# Fitting a minibinder to a Mut7-C RNase domain protein

How does a small helical protein cover a greasy patch ringed with charges? That was the problem posed by our target, a Mut7-C RNase domain-containing protein from Methanomicrobiales. Its site mixed aromatic rings, methionines and leucines with polar groups, which cost energy to pull out of water.

The target sequence: MPGSGTQSGGSAPPGKPGTNPGETRFIADRMLGTLTRYLRFMGYDTTSANGLDEGNKKEDTLLLDMAMQEHRLLLTRDAELARRGRVHAVYVMSEDVMEQVQQLIDAGLIMRRVTLSRCSLCNAVLREANTCEIGGADYAPKDWRNLHFFWCENCQKLYWNGSHGKQLEERILGNHEEQ

The starting minibinder, 77 residues long: SILIAAAKKFGENGDEKSKKSLIKFLKEQIKVYEGGGSEDSEEIKSQLELILLKVLFMNEEELREFLREIYENYLRQ

Computed backbone of the complex, before any changes:
Amino acid sequence: MPGSGTQSGGSAPPGKPGTNPGETRFIADRMLGTLTRYLRFMGYDTTSANGLDEGNKKEDTLLLDMAMQEHRLLLTRDAELARRGRVHAVYVMSEDVMEQVQQLIDAGLIMRRVTLSRCSLCNAVLREANTCEIGGADYAPKDWRNLHFFWCENCQKLYWNGSHGKQLEERILGNHEEQ
Amino acid sequence: SILIAAAKKFGENGDEKSKKSLIKFLKEQIKVYEGGGSEDSEEIKSQLELILLKVLFMNEEELREFLREIYENYLRQ
């Protein structure tokens, strides 16, 4: 089970402005899979209920226990679960991930930033990729200039970030030039 | 096509409509790769999600530059 070191004992309640948003760690319920991936792209340590057994009534209690034990803020679409979690939970009001991200920004829980510090798929910390890893990924951009490459050791997958236009090259823009 | 059309209108707009169109296009592309069985589908989806998140945070000036770069890269190919 992914877990990082201890957070400060003074957990950051939802909507508390004095909290350092860059330090908040999350655990999200099954309904928030897309938000989970986006929070990871924003650099936040975010675990997910997707790694738990098949959901039933016990899942709620497990999520709350994990949130408290690991000093994580529980994100949930279940208003009752959020209420049970008190300062350890946040009710995520919208089904639209864009509004979910904005809600967390407005609450002061996260910052408007994008970084490739964490794997969106598994939450592992990314490291800089080496030339063999870049060269071995058929899906990687052909032109390496102005790109920074990162590697997930757990998933064995390559991520990259760079100027805006280069990130959309290849598979998206070039697909209608195939036979 | 939607992406290229949005980029082509950069000089006229770069506005809220162009941003909404780009977001819609990216969301549709992400859905295309969710059902893919190929190894590359997850990597492409992840990169699309990263781009979508960056676009969400762009102001009007940043969006214009983004669309301009896309169009110029398209013409170069």

Every structure and outcome here came from prediction, and none was measured. Each variant was made by swapping binder residues in the best design so far, the parent sequence.

## Leu50 to Glu, Lys54 to Asp, Glu69 to Leu, Ile70 to Phe

Together, these swaps in the binder greatly weakened predicted binding and left no reliable model of the complex. Leu50 had rested against the target's Phe41, Val114 and Leu116, and Lys54 had also touched Val114. Putting carboxylates on that nonpolar surface was probably costly, though the swaps at 69 and 70 may have contributed.

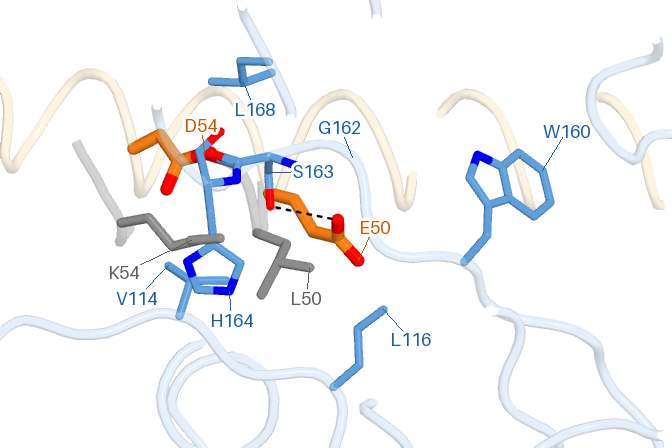
Leu50 to Glu and Lys54 to Asp, old side chains gray and new ones orange, with target residues including Val114 and Leu116 in blue. Each close-up shows one of several predicted models, with close polar atoms joined by dashes; the text counts only contacts that most of the models share.

## Asp40 to Pro, Glu43 to Gln, Ser46 to Thr, Glu49 to Gln

When these swaps were made, the binder was predicted to bind far worse, and it could not be placed with confidence. Asp40, Glu43 and Glu49 had formed salt bridges with the target's Arg171, Lys157 and Arg37, respectively. Removing those charges together may have loosened the helix's hold, but no single loss could be blamed.

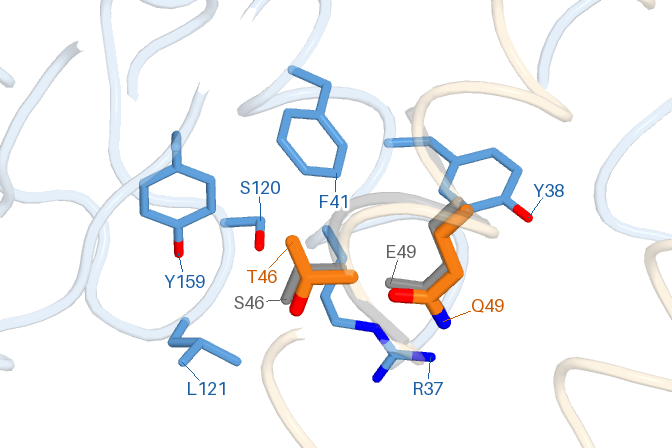
Glu49 to Gln and Ser46 to Thr, overlaid on the parent pose near target Arg37, Tyr38 and Tyr159.

## Ile44 to Gln, Ser46 to Gln, Leu53 to Met, Phe57 to Tyr

As for this set, the binder ended up with much weaker predicted binding and no dependable pose. Leu53 had nestled against the target's Tyr38, Phe41 and Met42, and Phe57 against Met42, Val101 and Ile105. Even a tyrosine hydroxyl can be expensive in such oily surroundings, which was one possible explanation.

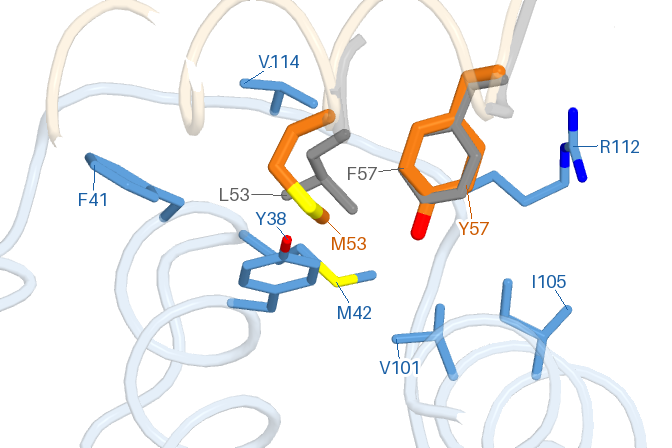
Phe57 to Tyr and Leu53 to Met, overlaid on the parent pose near target Phe41, Met42 and Val101.

## Ser46 to His, Leu50 to Met, Leu53 to Pro, Glu69 to Gly

This combination sharply weakened modelled binding, and no trustworthy complex emerged. Leu50 and Leu53, on the binder's third helix, had both met the target's Phe41 and Val114. Proline lacks the backbone hydrogen that a helix relies on, making it a natural suspect, although it was not tested alone.

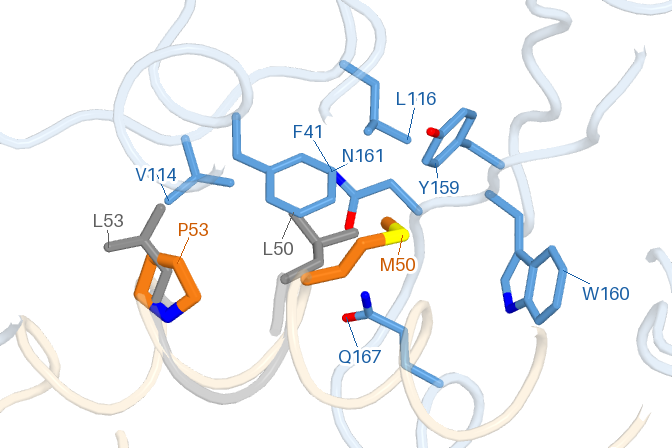
Leu53 to Pro and Leu50 to Met, overlaid on the parent pose near target Phe41, Val114 and Leu116.

## Leu56 to Gln

With Leu56 to Gln alone, the binder was expected to bind far worse. Leu56, late in the third helix, had leaned on the target's Met98, whereas the variant had no convincing placement. Glutamine is similar in size but polar, so this modest contact seemed to need hydrophobic character.

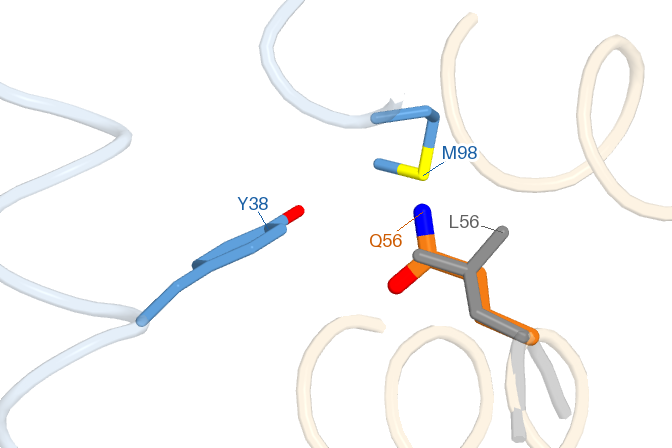
Leu56 to Gln, overlaid on the parent pose beside target Tyr38 and Met98.

## Lys54 to Gln

As for Lys54 to Gln, the binder ended up binding better in the prediction. Glutamine kept the contact with the target's Val114 and the hydrogen bond to Asn161, gave up a bond to the Gly162 backbone, and reached Leu168. The pose shifted, moving binder Leu3 from target Leu173 to Trp144. A neutral amide may have offered hydrogen bonding without the cost of partly burying a charge. This variant became the parent sequence.

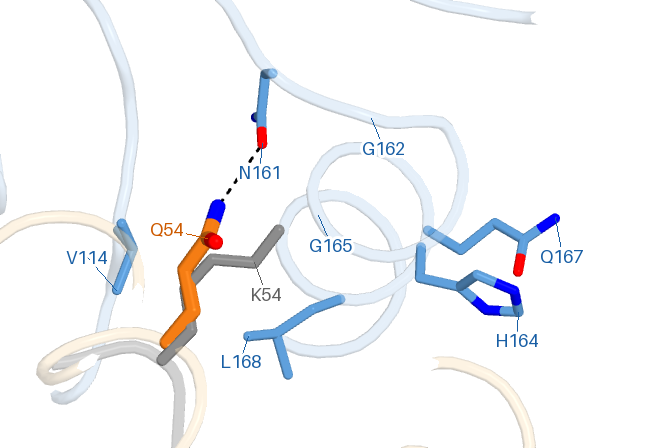
Lys54 to Gln among target Val114, Asn161 and Leu168.

## Glu49 to Pro, Leu52 to Ala, Glu69 to Leu, Arg76 to Glu

These swaps severely weakened predicted binding, leaving the binder's position uncertain. Glu49 had paired with the target's Arg37, Leu52 had touched Tyr38 and Met98, and Glu69 had hydrogen-bonded to His164. Losing those side chains while putting proline inside a helix plausibly did cumulative damage.

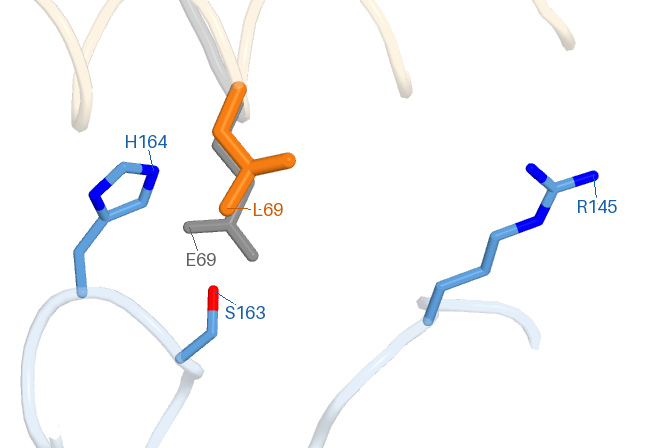
Glu69 to Leu, overlaid on the parent pose near target Arg145, Ser163 and His164.

## Gln47 to His, Gln54 to Lys, Glu69 to Arg, Leu75 to Lys

Once these swaps were made, computed binding was far worse. His47 still touched the target's Trp160 but lost glutamine's hydrogen bond to its backbone, and Arg69 lost the bond to target His164. The pose moved, with position 75 still making no steady contact. Restoring Lys54 undid the earlier gain, and the missing hydrogen bonds probably added to the cost.

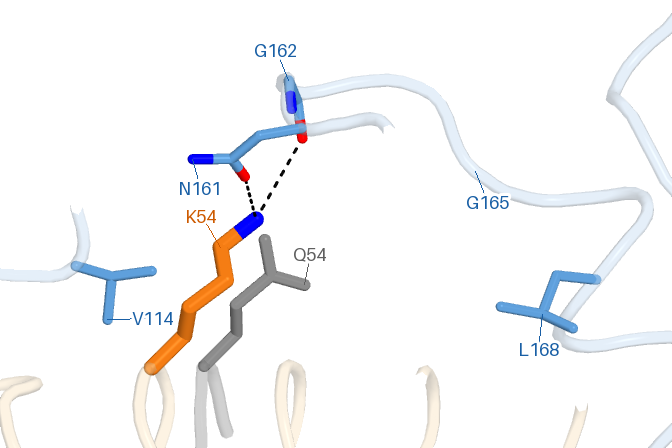
Gln54 to Lys beside target Val114, Asn161 and Leu168.

## Glu39 to Ser, Glu43 to Gly, Lys45 to Ala, Glu62 to Gln

As for this group, the binder came out with better predicted binding. Ser39 gained a hydrogen bond to the target's Lys157, and Ala45 removed a positive charge near target Arg37. Either might have helped, even as positions 43 and 62 surrendered salt bridges to target Lys157 and Arg171. All four swaps were carried into the new parent sequence, alongside Gln54.

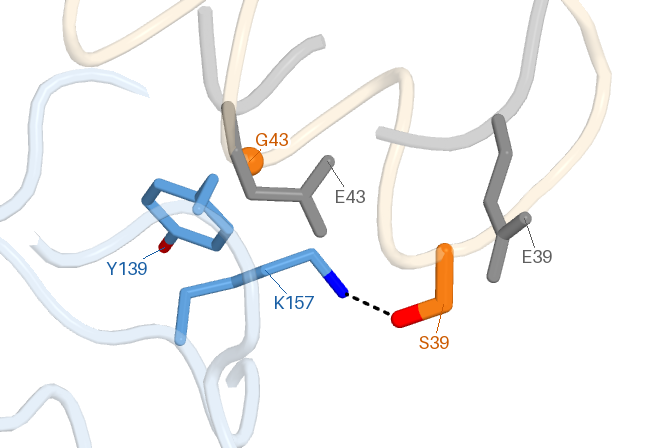
Glu43 to Gly and Glu39 to Ser near target Tyr139 and Lys157.

## Gln54 to Phe

Gln54 to Phe in the binder weakened predicted binding. In the current parent sequence, glutamine hydrogen-bonded to the target's Asn161 and His164. The ring preserved contact with Val114 and Leu168 but could make neither bond, suggesting that nonpolar bulk was a poor substitute for polar partners here.

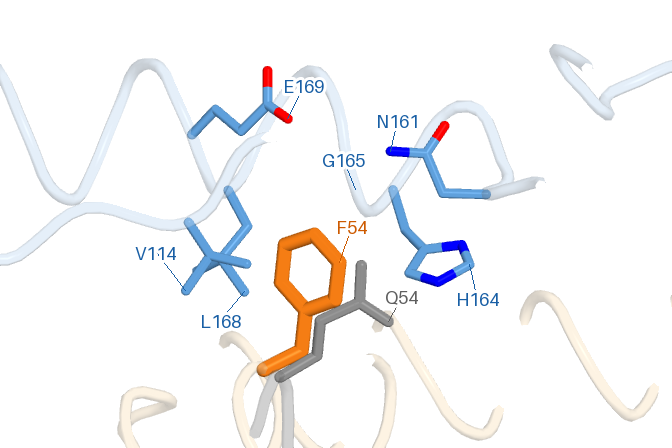
Gln54 to Phe among target Val114, Asn161, His164 and Leu168.

## Phe57 to Lys

When Phe57 to Lys was made, the binder was predicted to bind far worse. The ring, at the end of the third helix, had sat among the target's Met42, Met98, Val101 and Val114. Lysine retained only the contacts with Arg112 and Arg113, apparently abandoning a hydrophobic pocket for positively charged company.

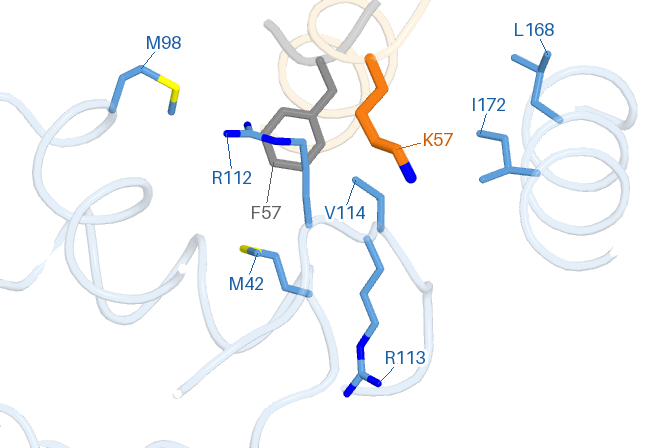
Phe57 to Lys with target Met42, Met98, Arg112 and Arg113.

## Asn73 to Arg

As for Asn73 to Arg, modelled binding ended up about as good as before. From the fourth helix, arginine kept the hydrogen bond to the target's Arg145 backbone and added another to that of Asp143. However, binder positions 3, 70 and 73 lost touch with target Trp144, so gains and losses perhaps cancelled. The swap was not kept.

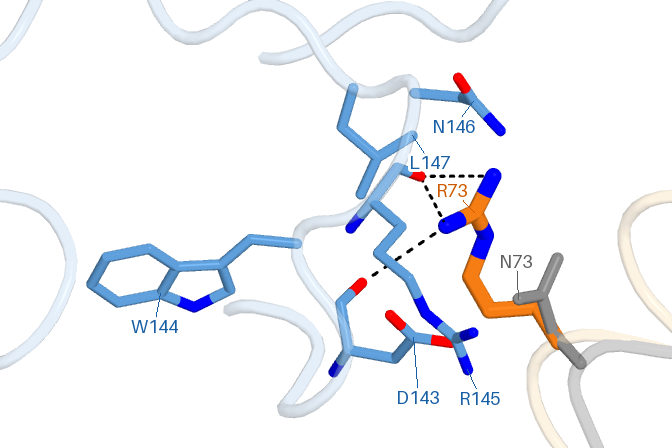
Asn73 to Arg beside target Asp143, Trp144 and Arg145.

## Glu42 to Ile, Gly43 to Asp, Ser46 to Trp, Gln47 to Tyr

These swaps greatly weakened computed binding. Trp46 reached the target's Phe41, Ser120 and Leu121, and Asp43 took over from Glu42 in pairing with target Lys157. But Tyr47 lost the bond to the target's Trp160 backbone, and Ser39 let go of Lys157 as the pose shifted. The large rings may have won their contacts by displacing the helix.

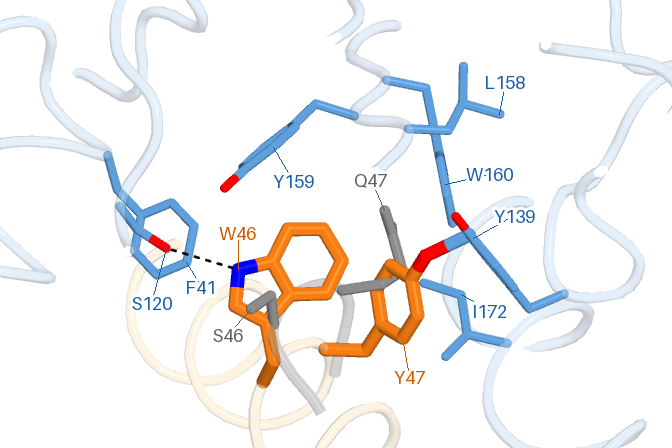
Ser46 to Trp and Gln47 to Tyr near target Phe41, Ser120, Tyr139 and Trp160.

## Asp40 to Leu

With Asp40 to Leu, the binder was expected to bind about equally well. Aspartate, early in the third helix, had sat near the target's similarly charged Asp138, while leucine lay against Tyr139. That seemingly helpful exchange brought no clear gain, for reasons the contacts did not reveal. The parent sequence kept Asp40.

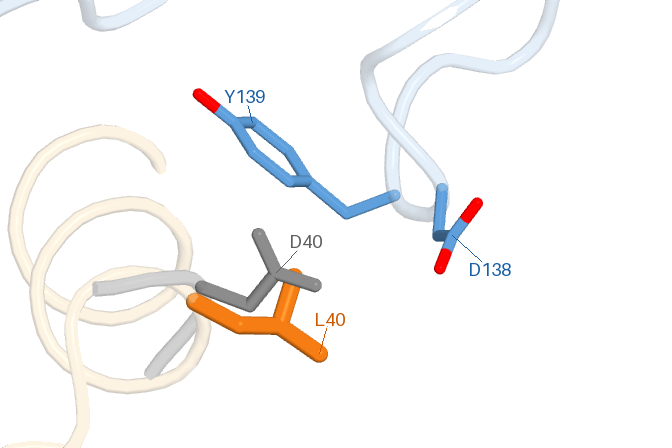
Asp40 to Leu beside target Asp138 and Tyr139.

## Ser39 to Glu, Gly43 to Gln, Ser46 to Thr, Gln54 to Leu

As for these swaps, the binder ended up binding worse in the model. Gln43 and Thr46 added contacts, but Leu54 touched only the target's Val114, losing Leu168 and the hydrogen bonds to Asn161 and His164. That echoed the phenylalanine result, although position 54 was not isolated this time.

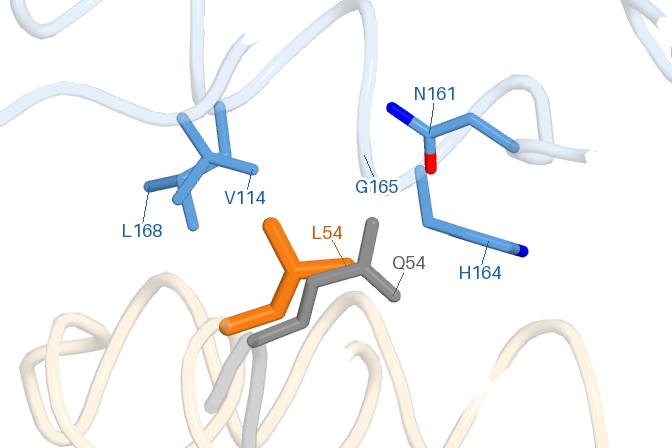
Gln54 to Leu among target Val114, Asn161 and His164.

## Phe57 to Asp

Phe57 to Asp in the binder drastically weakened predicted binding. Aspartate formed a salt bridge with the target's Arg112 but lost Met42, Met98, Val101 and Val114. Since both charges had now fared badly here, the missing hydrophobic ring was the likely common cause.

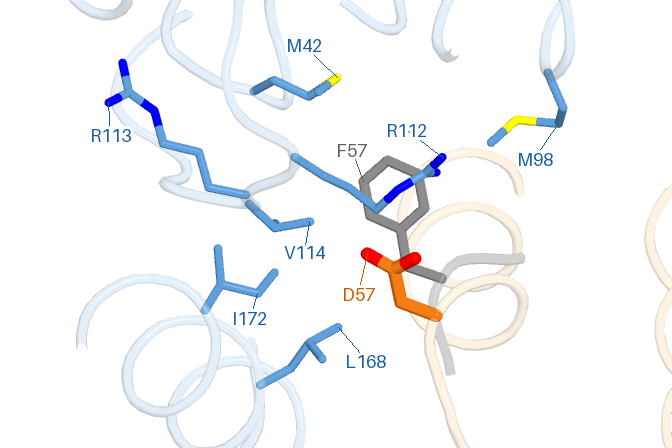
Phe57 to Asp with target Met42, Met98 and Arg112.

## Ser39 to Gln, Glu42 to Tyr, Phe66 to Ser, Gln77 to Leu

When these swaps were made, the binder was predicted to bind worse. Gln39 and Tyr42 lost the polar links to the target's Lys157, Ser66 lost the contact with target His164, and the pose shifted. New contacts from Gln39 to the target's Gln156 backbone and from Leu77 to its Trp160 apparently did not compensate.

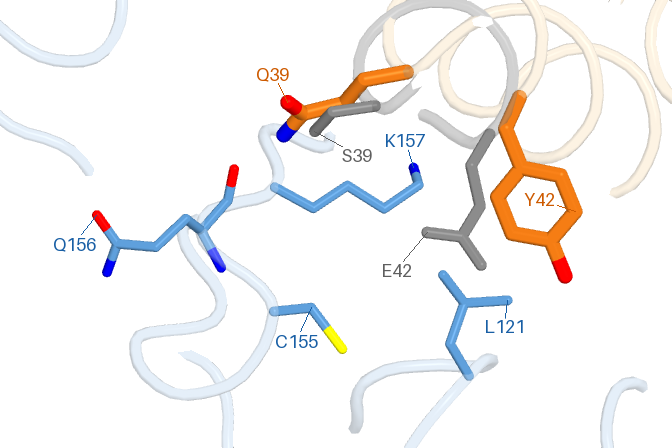
Glu42 to Tyr and Ser39 to Gln near target Leu121, Gln156 and Lys157.

## What this target wants from a binder

The best design combined Lys54 to Gln with Glu39 to Ser, Glu43 to Gly, Lys45 to Ala and Glu62 to Gln. Its interface was confidently modelled, and its predicted binding was better than at the start.

Its sequence: SILIAAAKKFGENGDEKSKKSLIKFLKEQIKVYEGGGSSDSEGIASQLELILLQVLFMNEEQLREFLREIYENYLRQ

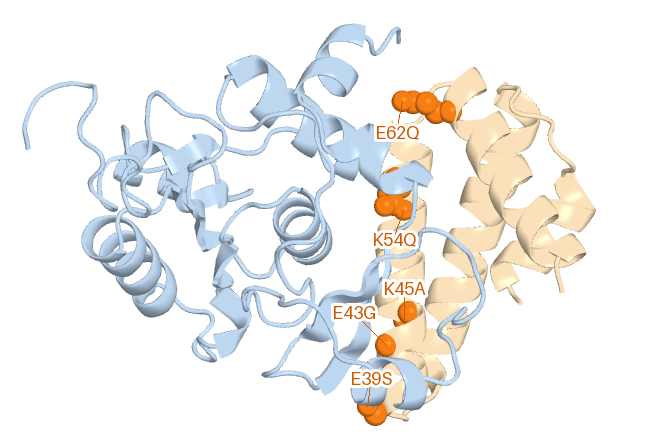
The final complex, with the target pale blue, the binder pale orange and side chains that differ from the start as orange spheres.

The predictions favored a hydrophobic face on the binder's third helix: Leu50, Leu53, Leu56 and Phe57, set against the target's Tyr38, Phe41, Met42, Met98 and Val114. Single swaps supported this directly at 56 and 57. At binder position 54 they favored a neutral hydrogen-bonding side chain, with glutamine beating both lysine and phenylalanine.

Around that core, the evidence came from grouped swaps and was less certain. The favored design offered Ser39 and Glu42 to the target's Lys157, Gln47 to its Trp160 backbone, and Glu49 to its Arg37, with no positive charge at binder position 45.

The predictions disfavored polar or charged residues on the hydrophobic face, along with variants carrying prolines in that helix or large rings at 46 and 47. Extra contacts often bought nothing when they came at the price of existing ones.